# Fitting a nanobody to an anti-sigma factor antagonist

The nanobody studied here covers a patch of helices and neighbouring loops on the anti-sigma factor antagonist from Peptostreptococcus, a surface that mixes hydrophobic, polar and charged side chains. All structures and binding outcomes below are computed, not measured.

Target sequence: MSFGINSAYENDQQVWNVGLSGELDLSCSEELRMELNNNIESNLSDINIDMSKLKYIDSTGVGVIVGIMKNLRSKGKDIKILNARDNVKKIFNITGLDQIIKMEG

Starting nanobody: QLQLQESGPGLVKPSETLSLTCTVSGGSVSDGNMIWGWIRQPPGKGLEWIGHIIGVEFAVYEPSLENRVTISVDTSKNQFSLKLSSVTAADTAVYYCARKSLYDDSVHRGQGTLVTVSS

Residues are numbered sequentially along each chain, not by an antibody scheme. Each round changes the best binder so far, called the parent. CDR1, CDR2 and CDR3 are its binding loops.

## Round 1: N33Y/G55L

Problem: In CDR1, N33 hydrogen-bonds to target Y56, while G55 in CDR2 grazes target S59 and T60. If the binder carried N33Y/G55L, would its predicted binding get stronger?

Solution: No, it is predicted to weaken. The variant has no reliable pose. Either larger side chain may crowd the interface, but their effects cannot be separated.

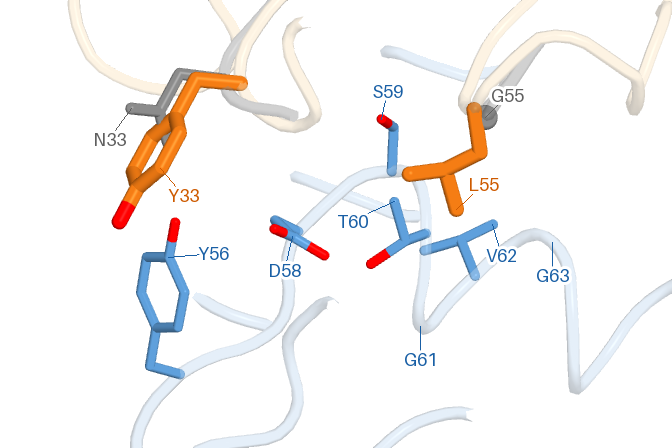
N33Y/G55L laid onto the parent's pose near target Y56, S59 and T60, with old side chains gray, new ones orange and target residues blue. Dashes in these pictures mark polar contacts in a single prediction; some don't hold up in repeat predictions, and the text doesn't count them.

## Round 2: I35D

Problem: I35 in CDR1 rests against target T95. Is this binder improved by I35D?

Solution: It appears not; predicted binding worsens. The pose becomes uncertain, plausibly because a charge is costly to bury where a hydrophobic side chain sat.

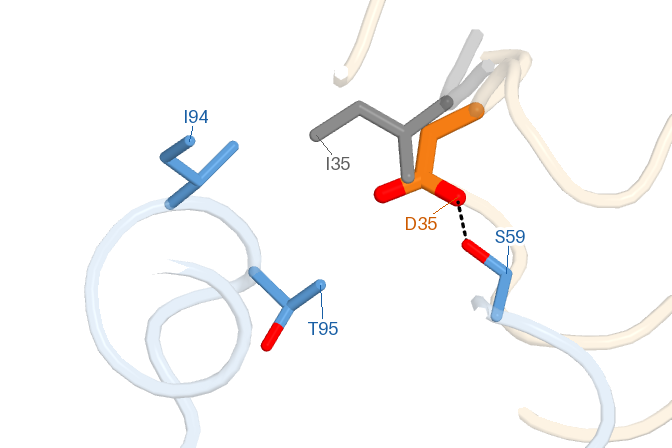
I35D beside target S59, I94 and T95.

## Round 3: H52Y/Y103N

Problem: H52 in CDR2 touches target T95 and hydrogen-bonds to its backbone, while Y103 in CDR3 lies against target Y56. Assess whether H52Y/Y103N is likely to gain or lose affinity.

Solution: Likely neither; predicted affinity holds, and the parent stays. Y52 keeps both histidine interactions, while N103 only brushes target K90. Binder G55 gains a backbone hydrogen bond with target S59, but binder I54 and F58 lose target T95 and K70, respectively. Gains and losses may cancel.

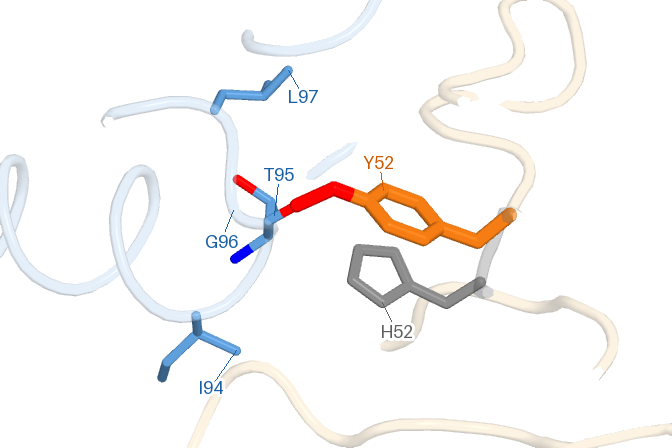
H52Y beside target I94, T95 and G96.

## Round 4: F58Q

Problem: F58 in CDR2 sits against target V66 and K70. If the binder carried F58Q, would its predicted binding get stronger?

Solution: Yes, it is predicted to strengthen, and F58Q is carried forward. Q58 contacts target G63, V66 and G67 and hydrogen-bonds to K70. Glutamine seems to suit this mixed surface by offering both packing and a polar tip.

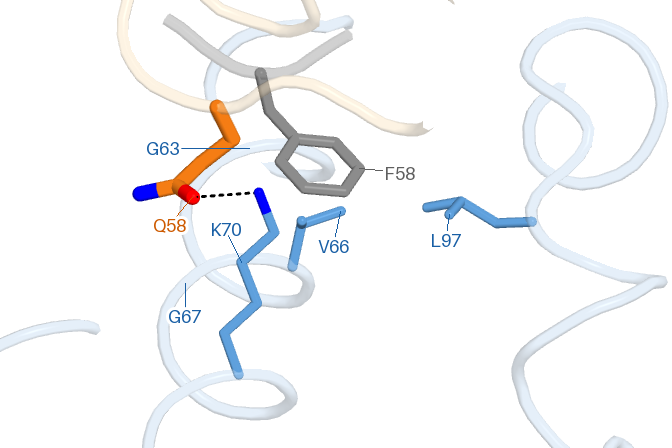
F58Q among target G63, V66, G67 and K70.

## Round 5: D31Q/K100N

Problem: D31 in CDR1 skims target S59, and K100 in CDR3 leans on target I94. Is this binder improved by D31Q/K100N?

Solution: It appears not; predicted binding worsens sharply, with no dependable pose. Asparagine may be too short to cover I94 as lysine's carbon chain does, though D31Q could also contribute.

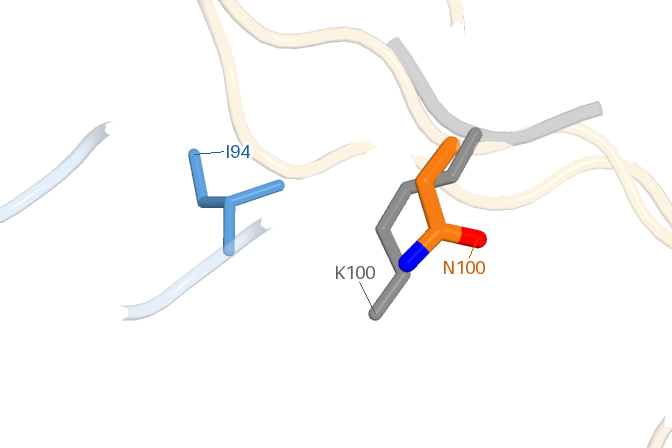
K100N beside target I94.

## Round 6: L102I

Problem: L102 in CDR3 nestles against target S59, I91 and I94. Assess whether L102I is likely to gain or lose affinity.

Solution: It is predicted to lose affinity. I102 keeps target I91 and touches D58, but loses S59 and I94. The two side chains are equal in size, so branching closer to the backbone probably spoils the fit.

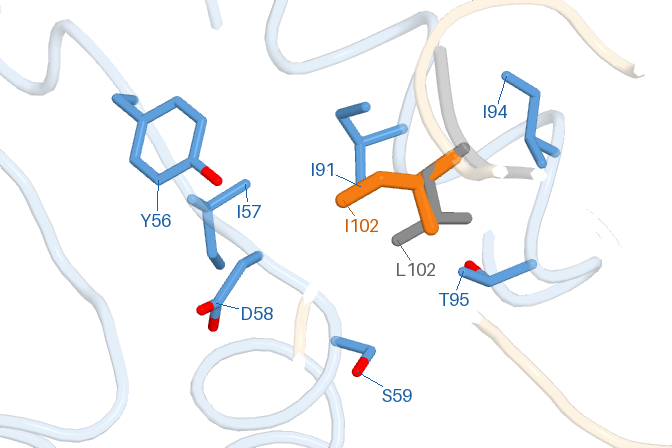
L102I among target D58, S59, I91 and I94.

## Round 7: Q58F/V60L

Problem: In CDR2, Q58 contacts target G63, V66 and G67 and hydrogen-bonds to K70, while V60 touches target V66, L97 and I100. With Q58F/V60L, would predicted binding get stronger?

Solution: No, it is predicted to stay about the same, so the parent remains. F58 meets target V66 and K70 without the hydrogen bond, and L60 meets target G96. Since Q58F undoes a favorable change, V60L may be compensating, though the contacts do not show how.

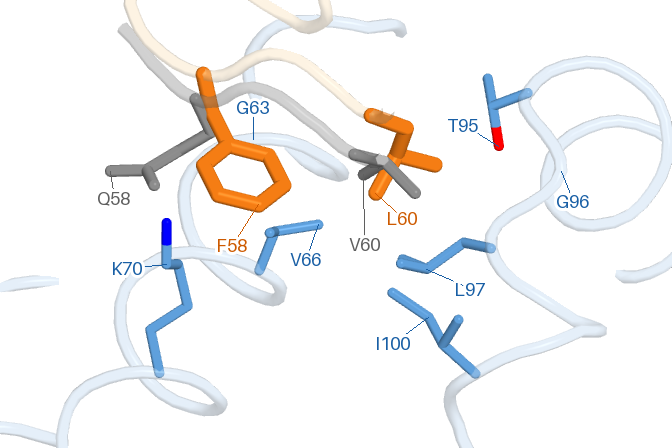
Q58F/V60L near target V66, K70, G96 and L97.

## Round 8: I54N/L102D

Problem: I54 in CDR2 contacts target S59, V62 and L97, and L102 in CDR3 contacts target S59, I91 and I94. Is this binder improved by I54N/L102D?

Solution: It appears not; modelled binding is far worse. No trustworthy pose emerges. Placing polar groups against two largely hydrophobic patches probably costs packing, but neither change can be blamed alone.

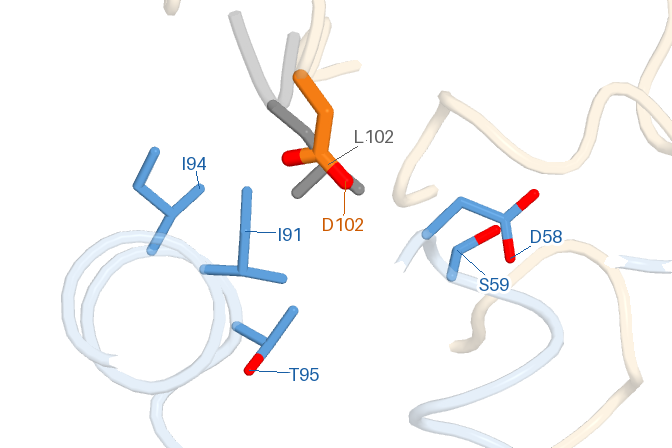
L102D laid onto the parent's pose near target S59, I91 and I94.

## Round 9: Q58F/S106Y

Problem: Binder Q58 lies along target G63, V66 and G67 and hydrogen-bonds to K70, whereas S106 in CDR3 has no consistent target partner. Assess whether Q58F/S106Y is likely to gain or lose affinity.

Solution: A loss is predicted. F58 touches target V66, K70, L97 and I100, and Y106 finds no lasting contact. Binder Y103 gains target I91 and a hydrogen bond to the I57 backbone, but binder I35 and L102 lose target T95 and I94, respectively. These losses, with the missing K70 bond, may outweigh the gains.

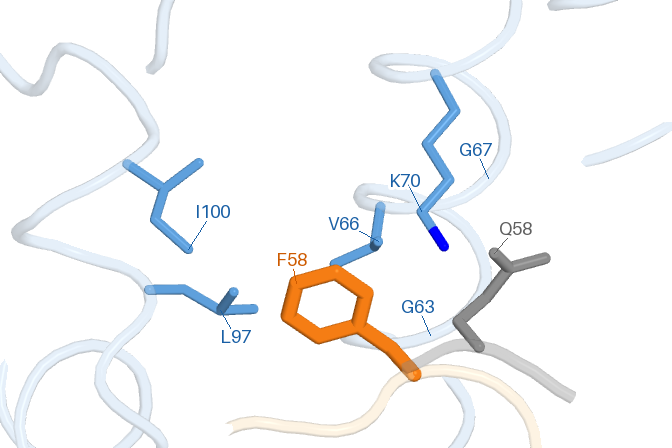
Q58F among target V66, K70, L97 and I100.

## Round 10: D105P

Problem: D105 in CDR3 only brushes target K90 and I94. If the binder carried D105P, would its predicted binding get stronger?

Solution: No, predicted binding stays about the same, and the parent is kept. P105 makes no persistent contact, suggesting that the aspartate contributes little in this parent.

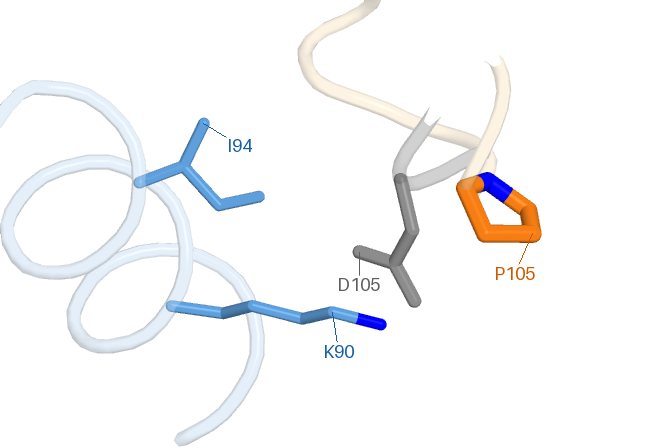
D105P near target K90 and I94.

## Round 11: I54L

Problem: Binder I54 rests on target S59, V62 and L97. Is this binder improved by I54L?

Solution: It appears so; predicted binding improves greatly, and I54L joins F58Q in the parent. L54 fits against target V62, G63, V66 and T95, and the backbone of binder G55 gains a hydrogen bond to target S59. Moving the branch outward probably lets the side chain settle along the helix.

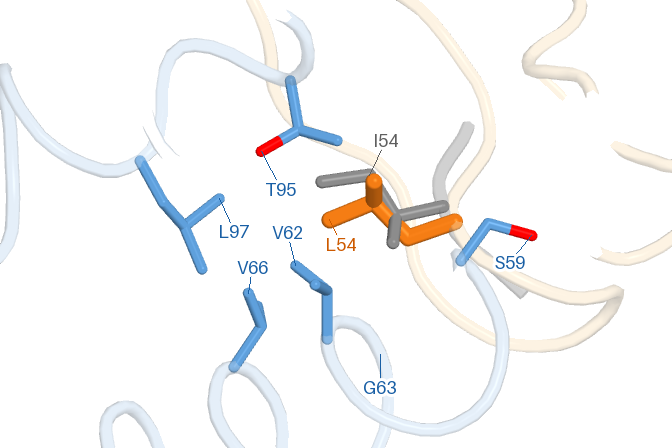
I54L among target V62, G63, V66 and T95.

## Round 12: G32E/A59W

Problem: G32 in CDR1 hydrogen-bonds through its backbone to target S59, and A59 in CDR2 grazes target K70. Assess whether G32E/A59W is likely to gain or lose affinity.

Solution: A large loss is predicted. E32 keeps the backbone bonds but presses against target L26 and the negatively charged D58. The W59 backbone hydrogen-bonds to target K70, and binder V60 gains target L97. Charge repulsion is a plausible cause, although the tryptophan's effect is not isolated.

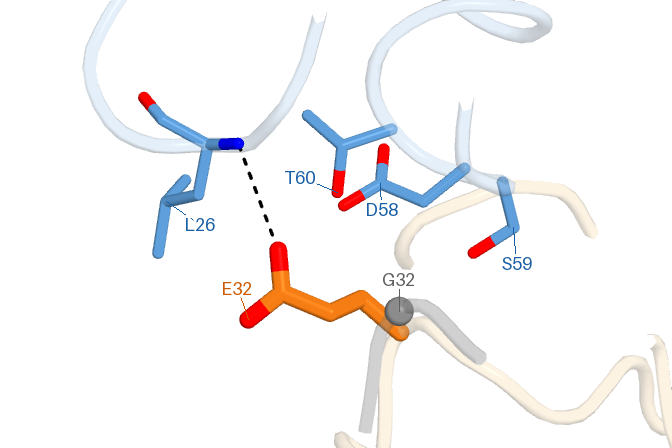
G32E beside target L26, D58 and S59.

## Round 13: L54T

Problem: Binder L54 fits against target V62, G63, V66 and T95. If the binder carried L54T, would its predicted binding get stronger?

Solution: No, it is predicted to weaken greatly, and the pose is unresolved. Threonine is shorter and more polar, and probably cannot supply the packing on which this parent relies.

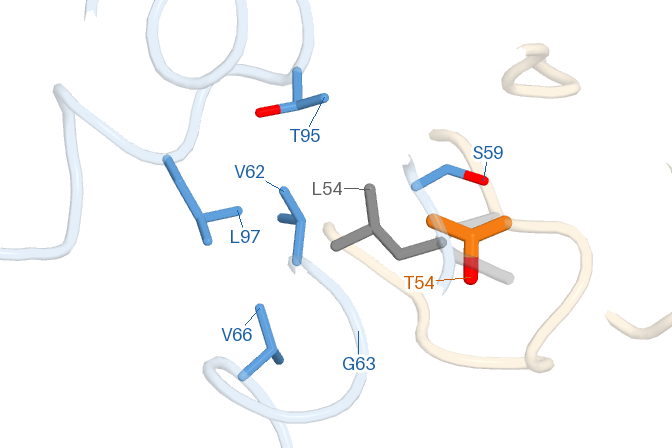
L54T laid onto the parent's pose near target V62, G63, V66 and T95.

## Round 14: D105W

Problem: In the current parent, D105 lies against target I94. Is this binder improved by D105W?

Solution: It appears not; predicted binding is much worse. Yet W105 touches target K90, I91 and I94, and binder V60 gains target G96, so the contacts do not explain the loss. Because proline is tolerated in round 10, bulk seems a likelier cause than lost charge.

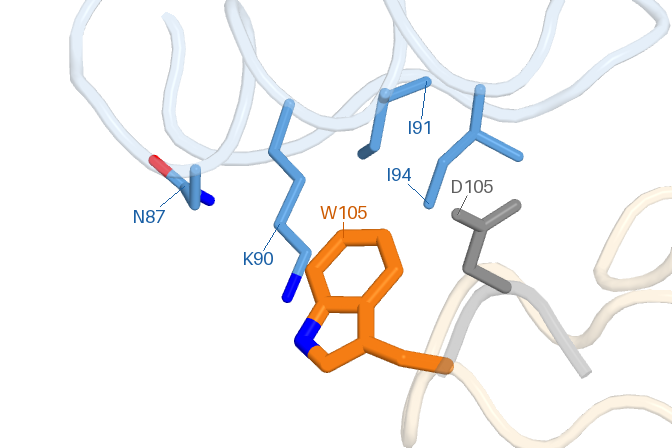
D105W beside target K90, I91 and I94.

## Round 15: L54I/S101A

Problem: Binder L54 contacts target V62, G63, V66 and T95, while S101 in CDR3 skims target I94. Assess whether L54I/S101A is likely to gain or lose affinity.

Solution: Predicted affinity falls steeply. I54 meets target S59, V62, T95 and L97, and A101 still skims target I94. Binder G55 loses a hydrogen bond to target S59, and binder D105 leaves target I94. Binder Y103 gains target Y56, I91 and a bond to the I57 backbone, apparently too little to compensate. Round 11 points to losing leucine as the likely cause.

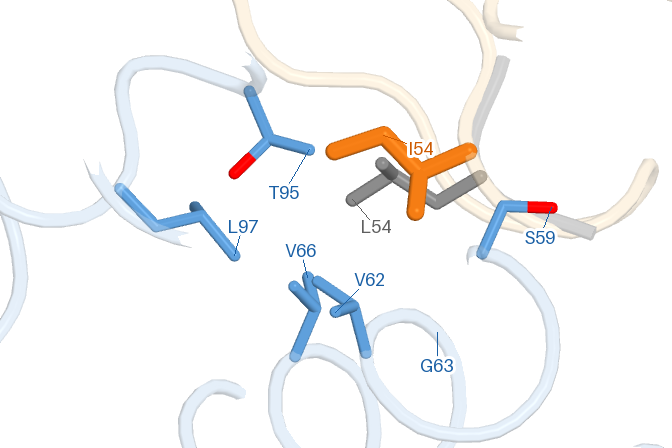
L54I among target S59, V62, T95 and L97.

## Round 16: L54T/Y103R

Problem: Binder L54 sits against target V62, G63, V66 and T95, while Y103 in CDR3 has no stable contact in this parent. With L54T/Y103R, would predicted binding get stronger?

Solution: Yes, it is predicted to strengthen, and both changes are carried forward. R103 forms a salt bridge with target E23 and lies against Y56, while T54 touches target S59.

The pose shifts. Binder H52 moves its hydrogen bond from the backbone of target T95 to that of I94, and binder V56 and V60 gain target S59 and T95, respectively. Binder I35 leaves target T95, and binder G55 loses its bond with the target S59 backbone. Since L54T alone is strongly unfavorable, arginine probably anchors an arrangement that no longer needs leucine.

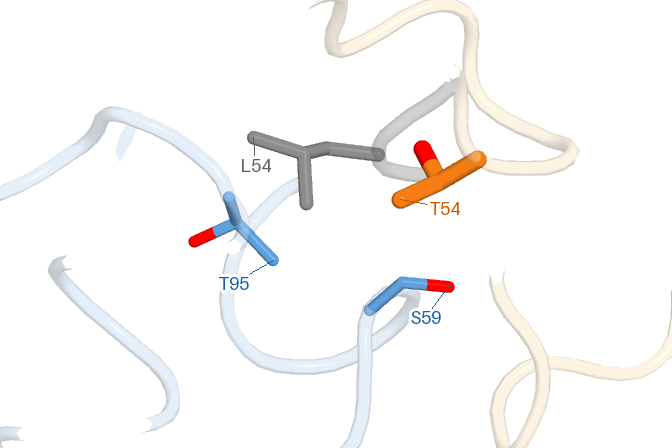
L54T near target S59 and T95, with the old binder laid onto the new pose.

## Round 17: Q58F

Problem: Binder Q58 now touches target V62 and hydrogen-bonds to the backbone of target S59. Is this binder improved by Q58F?

Solution: It appears not; predicted binding worsens. F58 rests on target V62 and V66, but its ring cannot replace the hydrogen bond, which probably accounts for the loss.

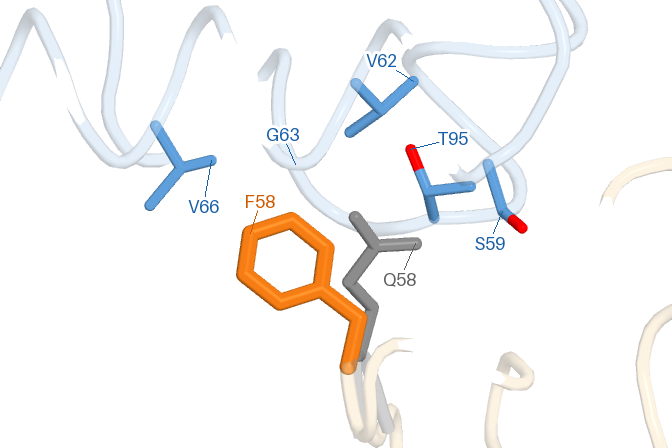
Q58F beside target S59, V62 and V66.

## Round 18: T54Q

Problem: Binder T54 sits against target S59. Assess whether T54Q is likely to gain or lose affinity.

Solution: It is predicted to lose a great deal, and no reliable pose is found. The shifted interface may leave too little room for the longer glutamine.

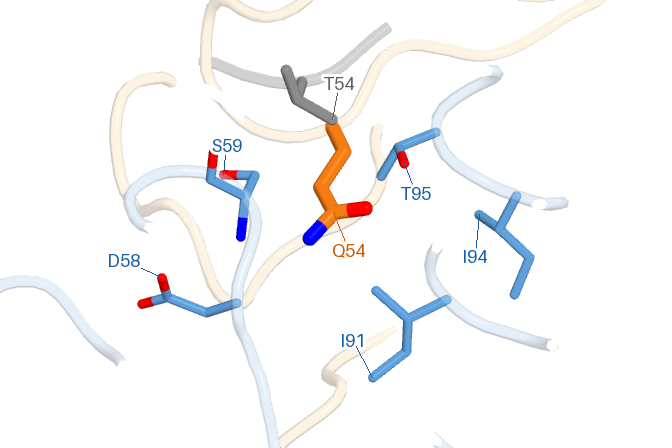
T54Q laid onto the parent's pose near target D58, S59 and T95.

## The best design

The round 16 variant ranks highest. It differs from the start by I54T/F58Q/Y103R, is predicted to bind far better, and has a confidently modelled interface.

Final nanobody: QLQLQESGPGLVKPSETLSLTCTVSGGSVSDGNMIWGWIRQPPGKGLEWIGHITGVEQAVYEPSLENRVTISVDTSKNQFSLKLSSVTAADTAVYYCARKSLRDDSVHRGQGTLVTVSS

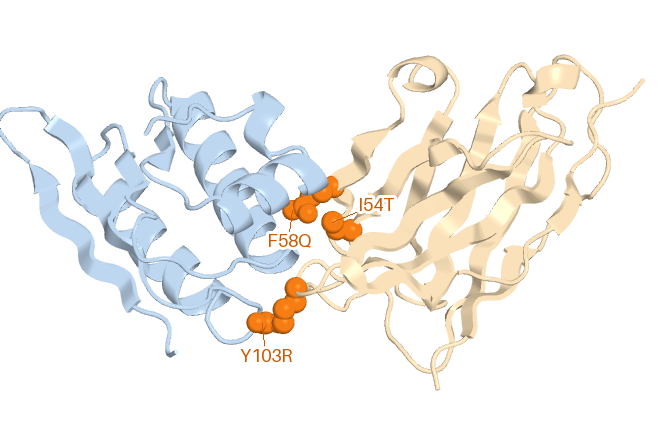
The whole final complex, with the target pale blue, the binder pale orange and the side chains that differ from the start as orange spheres.

## What this target wants from a binder

The predictions favor hydrophobic cover for target I91, I94 and T95, supplied by binder I35, V60 and L102, with leucine preferred over isoleucine at 102. Hydrogen bonds surround this patch: binder G32 and Q58 engage target S59, binder N33 engages target Y56, and binder H52 reaches the backbone of target I94. Binder R103 and D105 add salt bridges to target E23 and K90, respectively.

The preference at binder position 54 depends on the pose. Leucine is favored against the helix bearing target V62 and V66, whereas threonine is favored only alongside R103.

On the binder, the predictions argue against aspartate at 35, tryptophan at 105, glutamine at 54 and, in most settings, phenylalanine at 58. Paired changes also suggest, less certainly, avoiding negative charge at 32 and 102, avoiding bulk at 33 and 55, and keeping lysine at 100.